# Designing a minibinder for a bacterial KilA-N domain protein

The target is a bacterial KilA-N DNA-binding domain-containing protein.

Target sequence: MGDVVNNPDYFENLKDLIVELRGQRVLLDADVAKIYGVETKRINEAVKNNPDKFPAGYIIDLDKAEWDGLKSKFSTSTKGGKVKLPSAFPEKGLYMLATILKSPQAVQATLAIIETFSKS

Starting minibinder: NEEEEEEKEEEKERLERYARSIEDMIEIQEEMLKKEKDPDQREFLKKFLKAAKKALKRVEKELKKLQ

Every structure and binding outcome described here is a computed prediction, not a measurement.

Step 1. The starting binder receives S21R and Q29T. Its S21 hydrogen bonds to the target's E91 and, through the backbone, Y95, while Q29 only grazes target T99. The pair is predicted to weaken binding. R21 forms a salt bridge with E91 but sits near the target's positively charged R25, T29 makes no lasting contact, and binder R14 loses its hold on target S118. Either replacement could be responsible, and both are dropped.

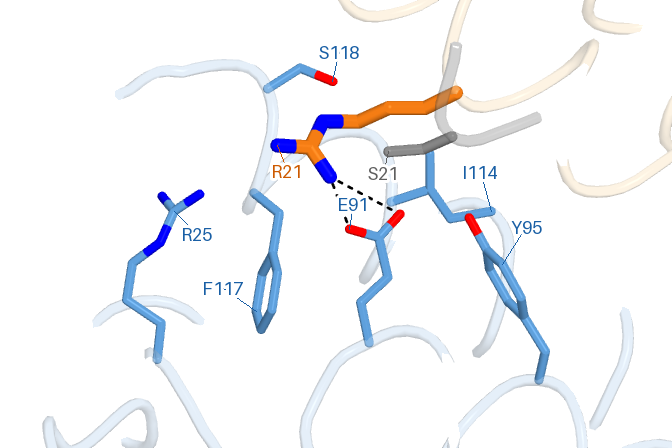
S21R beside target R25, E91, Y95 and I114, with the old side chain in gray, the new one in orange and target residues in blue. In every panel, a dashed line is a polar contact in that particular model; the discussion ignores those that don't recur across predictions.

Step 2. Next come R17H and F48Q. The binder's R17 hydrogen bonds to the backbone of target S118, and F48 lies against target A98, V107 and T110. This variant is a much poorer predicted binder, and the parent sequence stays. No reliable bound arrangement emerges, though shortening the arginine and putting a polar amide on a largely nonpolar patch are both plausible costs.

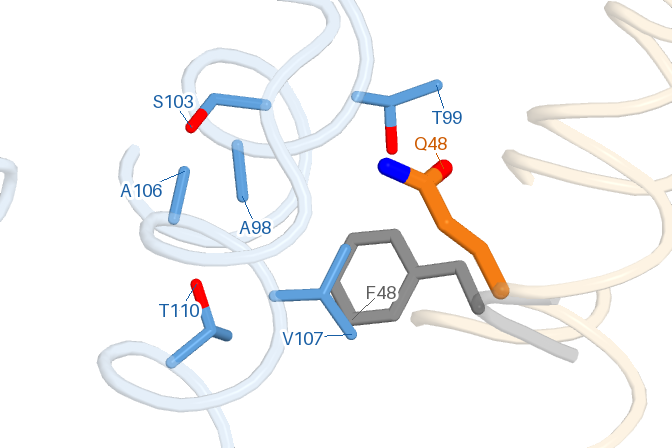
F48Q with target A98, A106, V107 and T110.

Step 3. Q29H and F48R replace the glutamine at the edge of target T99 and the same ring on A98, V107 and T110. Predicted binding is about the same, so neither is kept. H29 rests on T99, while R48 touches V107 and hydrogen bonds to the target backbone at A98 and L101. Arginine's long stem and polar tip may make up for the missing ring.

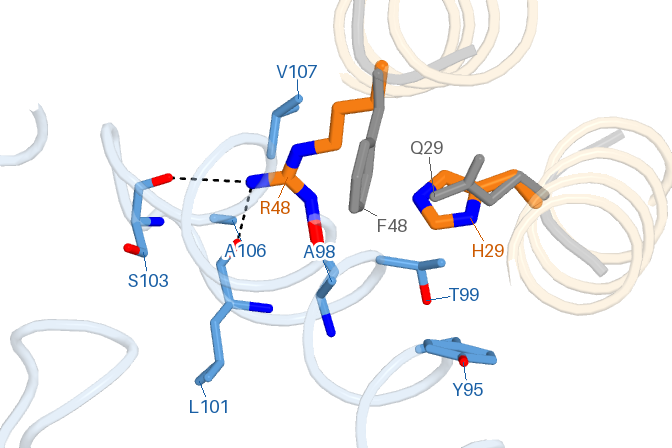
F48R and Q29H with target Y95, A98, T99, L101 and V107.

Step 4. R14K and D24G alter an arginine that hydrogen bonds to target S118 and leans on S118 and K119, and an aspartate that brushes target K92 and Y95. The result is a poorer predicted binder and is set aside. K14 keeps only the K119 contact, and G24 has no steady partner. Lost contact with S118 may matter, as may glycine's tendency to loosen a helix.

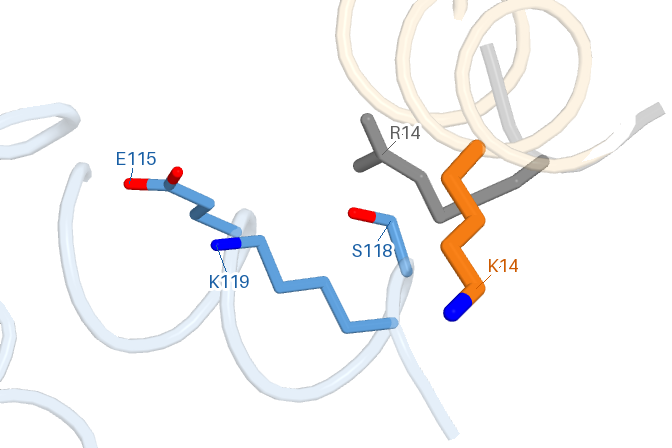
R14K near target E115, S118 and K119.

Step 5. D24A is paired with M25V. The binder's D24 has only its faint contacts with K92 and Y95, whereas its M25 nestles against target Y95, L111 and I114. Together they are predicted to weaken binding, and the parent sequence is retained. The complex is too uncertain to show which replacement is at fault.

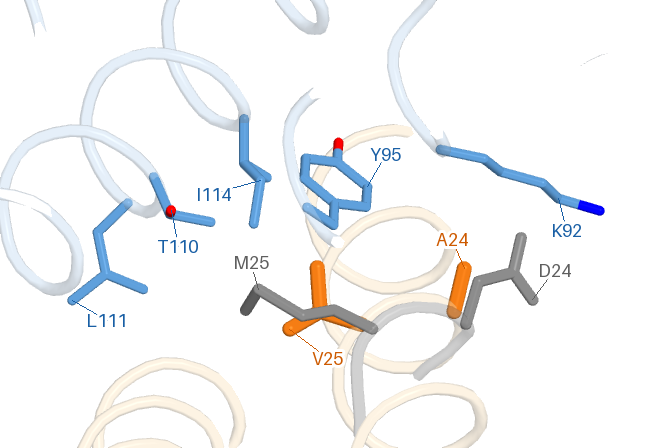
M25V and D24A with target K92, Y95, L111 and I114.

Step 6. This step combines R14F with S21R. In the parent sequence, R14 touches target S118 and K119, and S21 hydrogen bonds to target E91 and Y95. The variant is a far better predicted binder and becomes the new parent sequence. F14 spreads across target E115, S118 and K119. R21 makes a salt bridge to E91 and lies along target I114 and F117, despite the nearby R25. Since S21R also appears in the unsuccessful step 1, its company seems to matter: a broad ring may suit position 14, or Q29T may have masked a benefit.

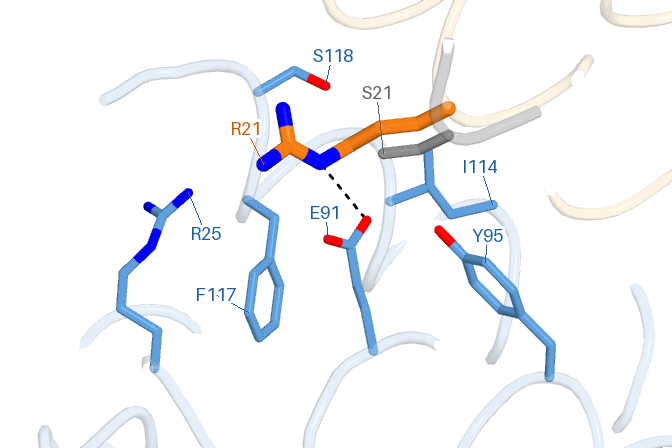
S21R among target R25, E91, I114 and F117.

Step 7. Y18D and F44D exchange aromatic rings for aspartates. The binder's Y18 covers target I114 and E115, with a backbone hydrogen bond to S118, and F44 rests on target T99 and K102. Predicted binding weakens sharply, and both are discarded. No dependable complex is predicted, but removing so much packing surface is probably costly, and D18 would put a negative charge near E115.

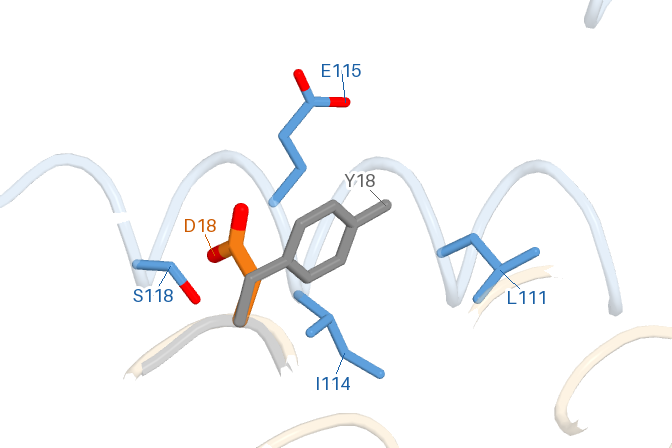
Y18D laid onto the parent sequence's pose, with target L111, I114, E115 and S118.

Step 8. The replacements are R17H and A55G. Binder R17 both hydrogen bonds to and leans on target S118, while A55, in the second helix, touches target L111. This is a much poorer predicted binder, so the parent sequence stands. H17 hardly reaches S118, and G55 loses its contact. R17H now features in both this large drop and that of step 2, which suggests arginine's reach matters, although glycine could also unsettle the helix.

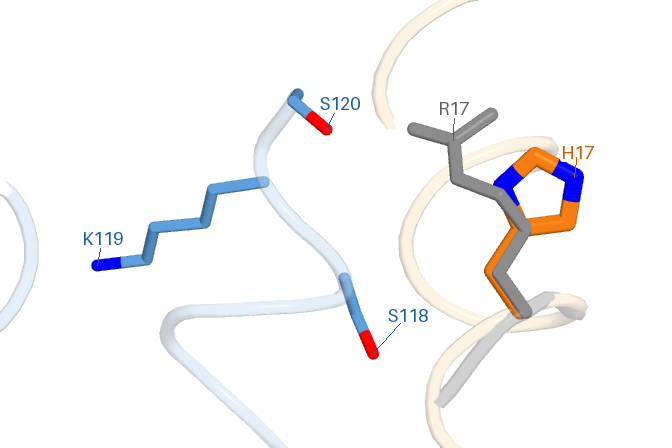
R17H near target S118, K119 and S120.

Step 9. Y18K alone replaces the tyrosine lying over target I114 and E115. It is predicted to strengthen binding and joins the parent sequence. K18 forms a salt bridge with E115. Elsewhere, binder I22 now meets I114, and binder I28 meets target Y58 and Y95. The gain belongs to this one replacement, probably because lysine complements the glutamate's charge while a neighbor takes over the nonpolar contact.

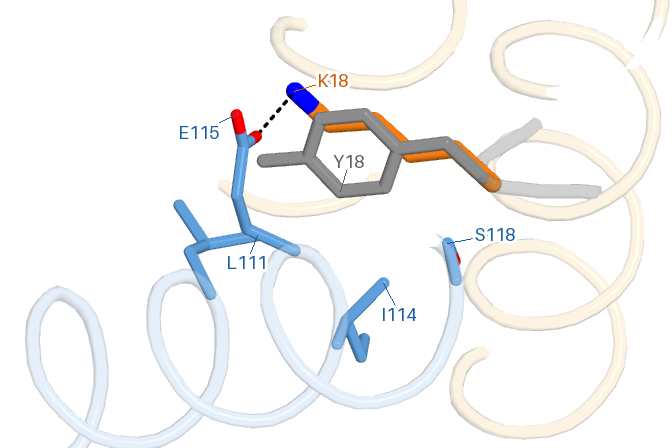
Y18K with target L111, I114, E115 and S118.

Step 10. E6R reverses a charge near the start of the binder's first helix, where the glutamate has no regular target partner. Predicted binding is essentially unchanged, and E6 stays. The arginine finds no partner either, so this position seems too remote to matter.

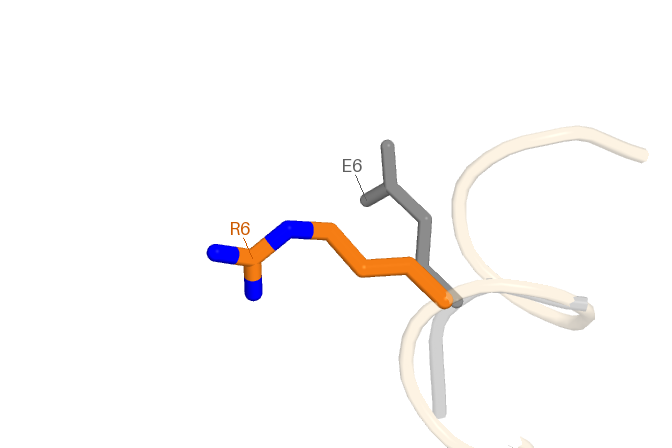
E6R, with no target residue close enough to be drawn.

Step 11. M25F and A55R enlarge the methionine now lying on target Y95, T110 and I114, and the alanine against target L111. They are predicted to weaken binding greatly and are not carried forward. F25 keeps Y95 and T110 but loses I114, and R55 still touches L111. Binder Q29 gains hydrogen bonds to Y95 and T99, while F48 loses contact with T99. Extra bulk at either position may disturb the fit, and a charge beside L111 may be unwelcome.

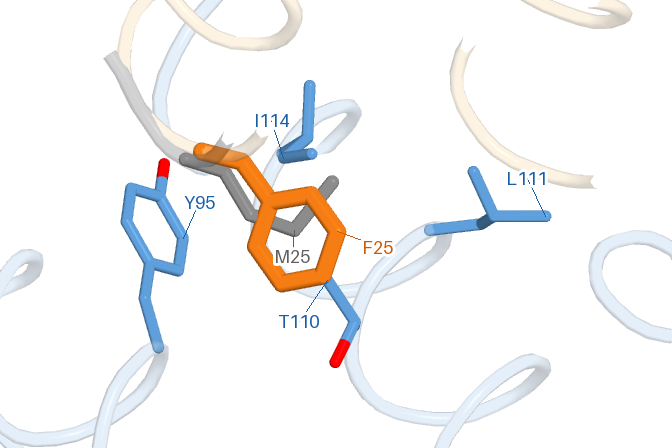
M25F with target Y95, T110, L111 and I114.

Step 12. I22L and F48M are tried together. Binder I22 touches target I114, and F48 spans target A98, T99, A106, V107 and T110. The pair makes a better predicted binder, and both enter the parent sequence. L22 stays on I114, M48 touches just A98 and A106, and binder F44 picks up A106. The contacts do not readily explain the gain. Leucine's preference for helices or methionine's flexibility could contribute.

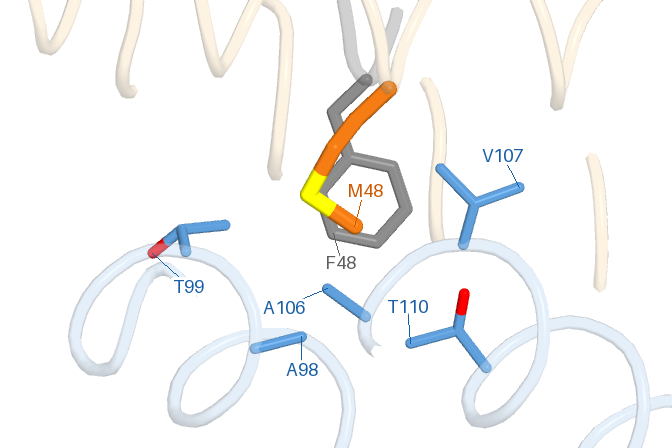
F48M with target A98, T99, A106, V107 and T110.

Step 13. M25V, on its own, shortens the binder side chain that meets target Y95, T110 and I114. Predicted binding holds about level, and the methionine remains. Valine keeps the same partners, though binder I28 slips off target Y58. A smaller nonpolar residue appears sufficient here, which casts suspicion on D24A in step 5, although the parent sequence has changed since then.

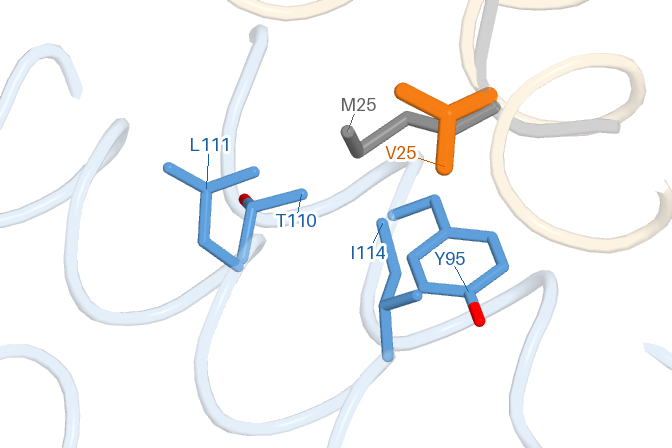
M25V with target Y95, T110, L111 and I114.

Step 14. K34A trims a binder lysine that has no persistent contact with the target. The variant is neither a better nor a poorer predicted binder and is not adopted. Alanine also stays clear of the target, so there is probably little to gain or lose.

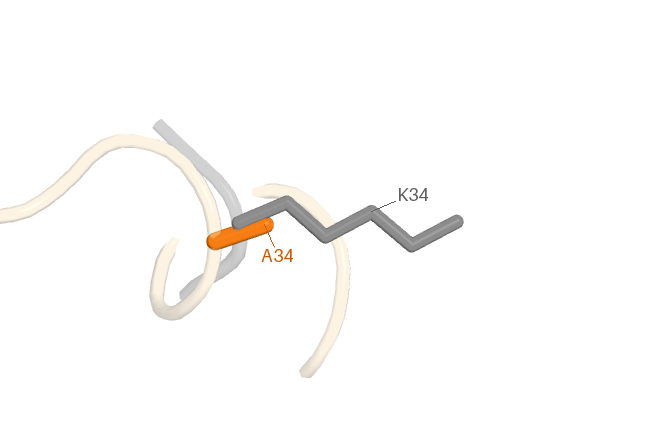
K34A, with no target residue near enough to be shown.

Step 15. R21S comes with L22N. The binder's R21 has its salt bridge to target E91 and lies along I114, F117 and S118, while L22 sits on I114. Binding is predicted to weaken, leaving the parent sequence in place. S21 hydrogen bonds to E91 and still touches I114, but N22 only skims I114. Losing the salt bridge and thinning the nonpolar packing are both likely costs.

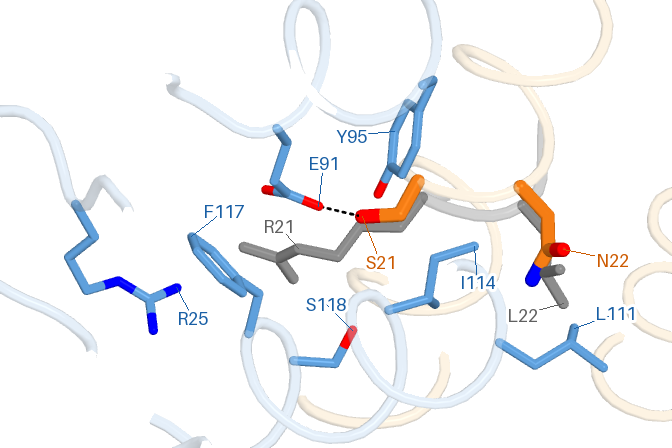
R21S and L22N with target R25, E91, I114, F117 and S118.

Step 16. D40Y and F44Y bring tyrosines into the binder's second helix. D40 only brushes target K102, whereas F44 lies against target T99, K102 and A106. Predicted binding changes little, and neither is kept. Y40 finds no steady contact. Y44 stays on T99 and K102 and hydrogen bonds to the backbone of target A98, but both it and binder M48 lose A106, so the gains and losses may cancel.

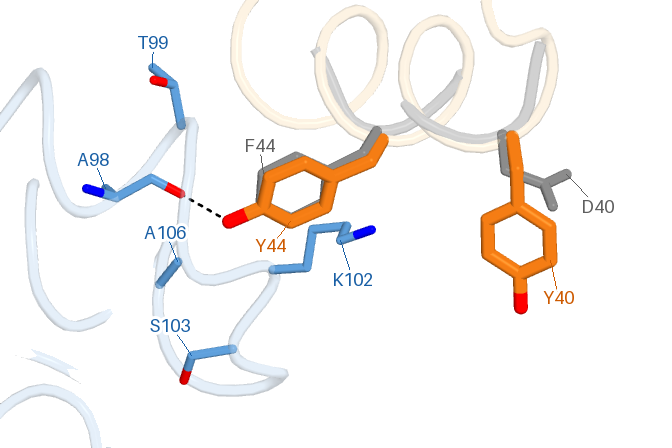
F44Y and D40Y with target A98, T99, K102 and A106.

Step 17. K18Q and R21E replace the binder residues that form salt bridges with target E115 and E91, respectively. The outcome is a far poorer predicted binder, and both are rejected. No trustworthy bound structure emerges. A likely explanation is that glutamine gives up the charge pairing with E115 while E21 faces repulsion from E91.

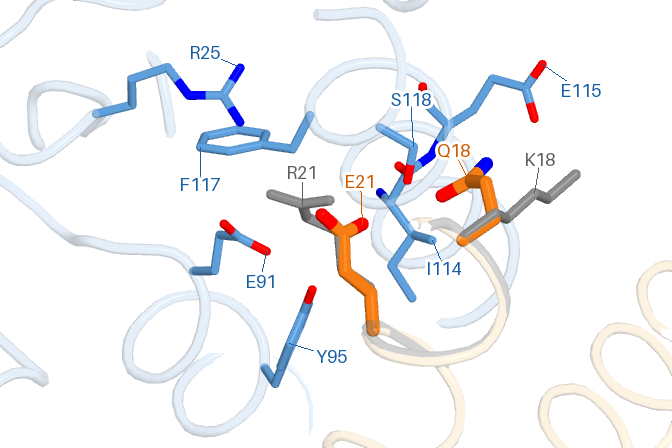
R21E and K18Q laid onto the parent sequence's pose, with target R25, E91, I114 and E115.

The best design overall is the one from step 12, carrying R14F, K18 in place of tyrosine, S21R, I22L and F48M. It is a far better predicted binder than the start, and its interface is modelled with confidence.

Final minibinder: NEEEEEEKEEEKEFLERKARRLEDMIEIQEEMLKKEKDPDQREFLKKMLKAAKKALKRVEKELKKLQ

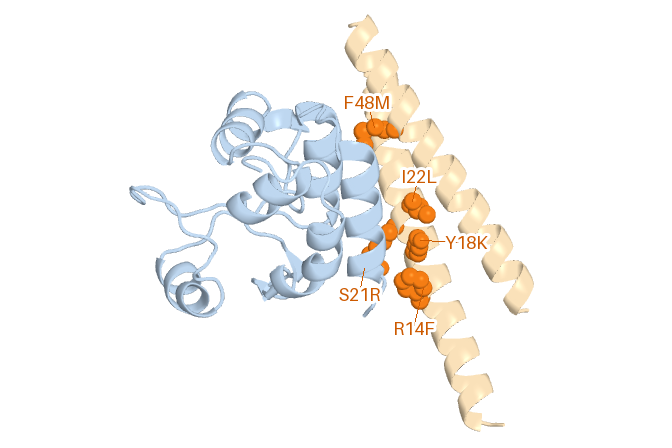
The whole final complex, with the target in pale blue, the binder in pale orange and the side chains that differ from the start as orange spheres.

The predictions favor a binder whose first helix offers positive charges to the target's glutamates: lysine at 18 for E115 and arginine at 21 for E91. Y18K is the only gain traced to a single replacement. Alongside these, they favor phenylalanine at 14 over target E115, S118 and K119, and arginine at 17, long enough to reach the S118 backbone.

The middle of the interface calls for moderately sized nonpolar side chains. The binder's L22 covers target I114, and methionine or valine at 25 fits against Y95, T110 and I114. Binder I28 rests on target Y58, K92 and Y95, and M32 on target K53 and M96, though neither is varied here.

On the binder's second helix, the predictions favor an aromatic ring at 44 against target T99 and K102, and methionine at 48 against A98 and A106, where arginine also seems tolerated. Binder Q41 hydrogen bonds to the T99 backbone, L45 leans on T99, and A51 meets target V107. Replacements at binder positions 6, 34 and 40 show little predicted effect.

The warnings all come from paired replacements, so each is tentative. The predictions argue against acidic residues at binder positions 18, 21 and 44, histidine at 17, short polar side chains at 22 and 48, glycine within the helices, extra bulk at 25 and 55, and giving up the aspartate at 24.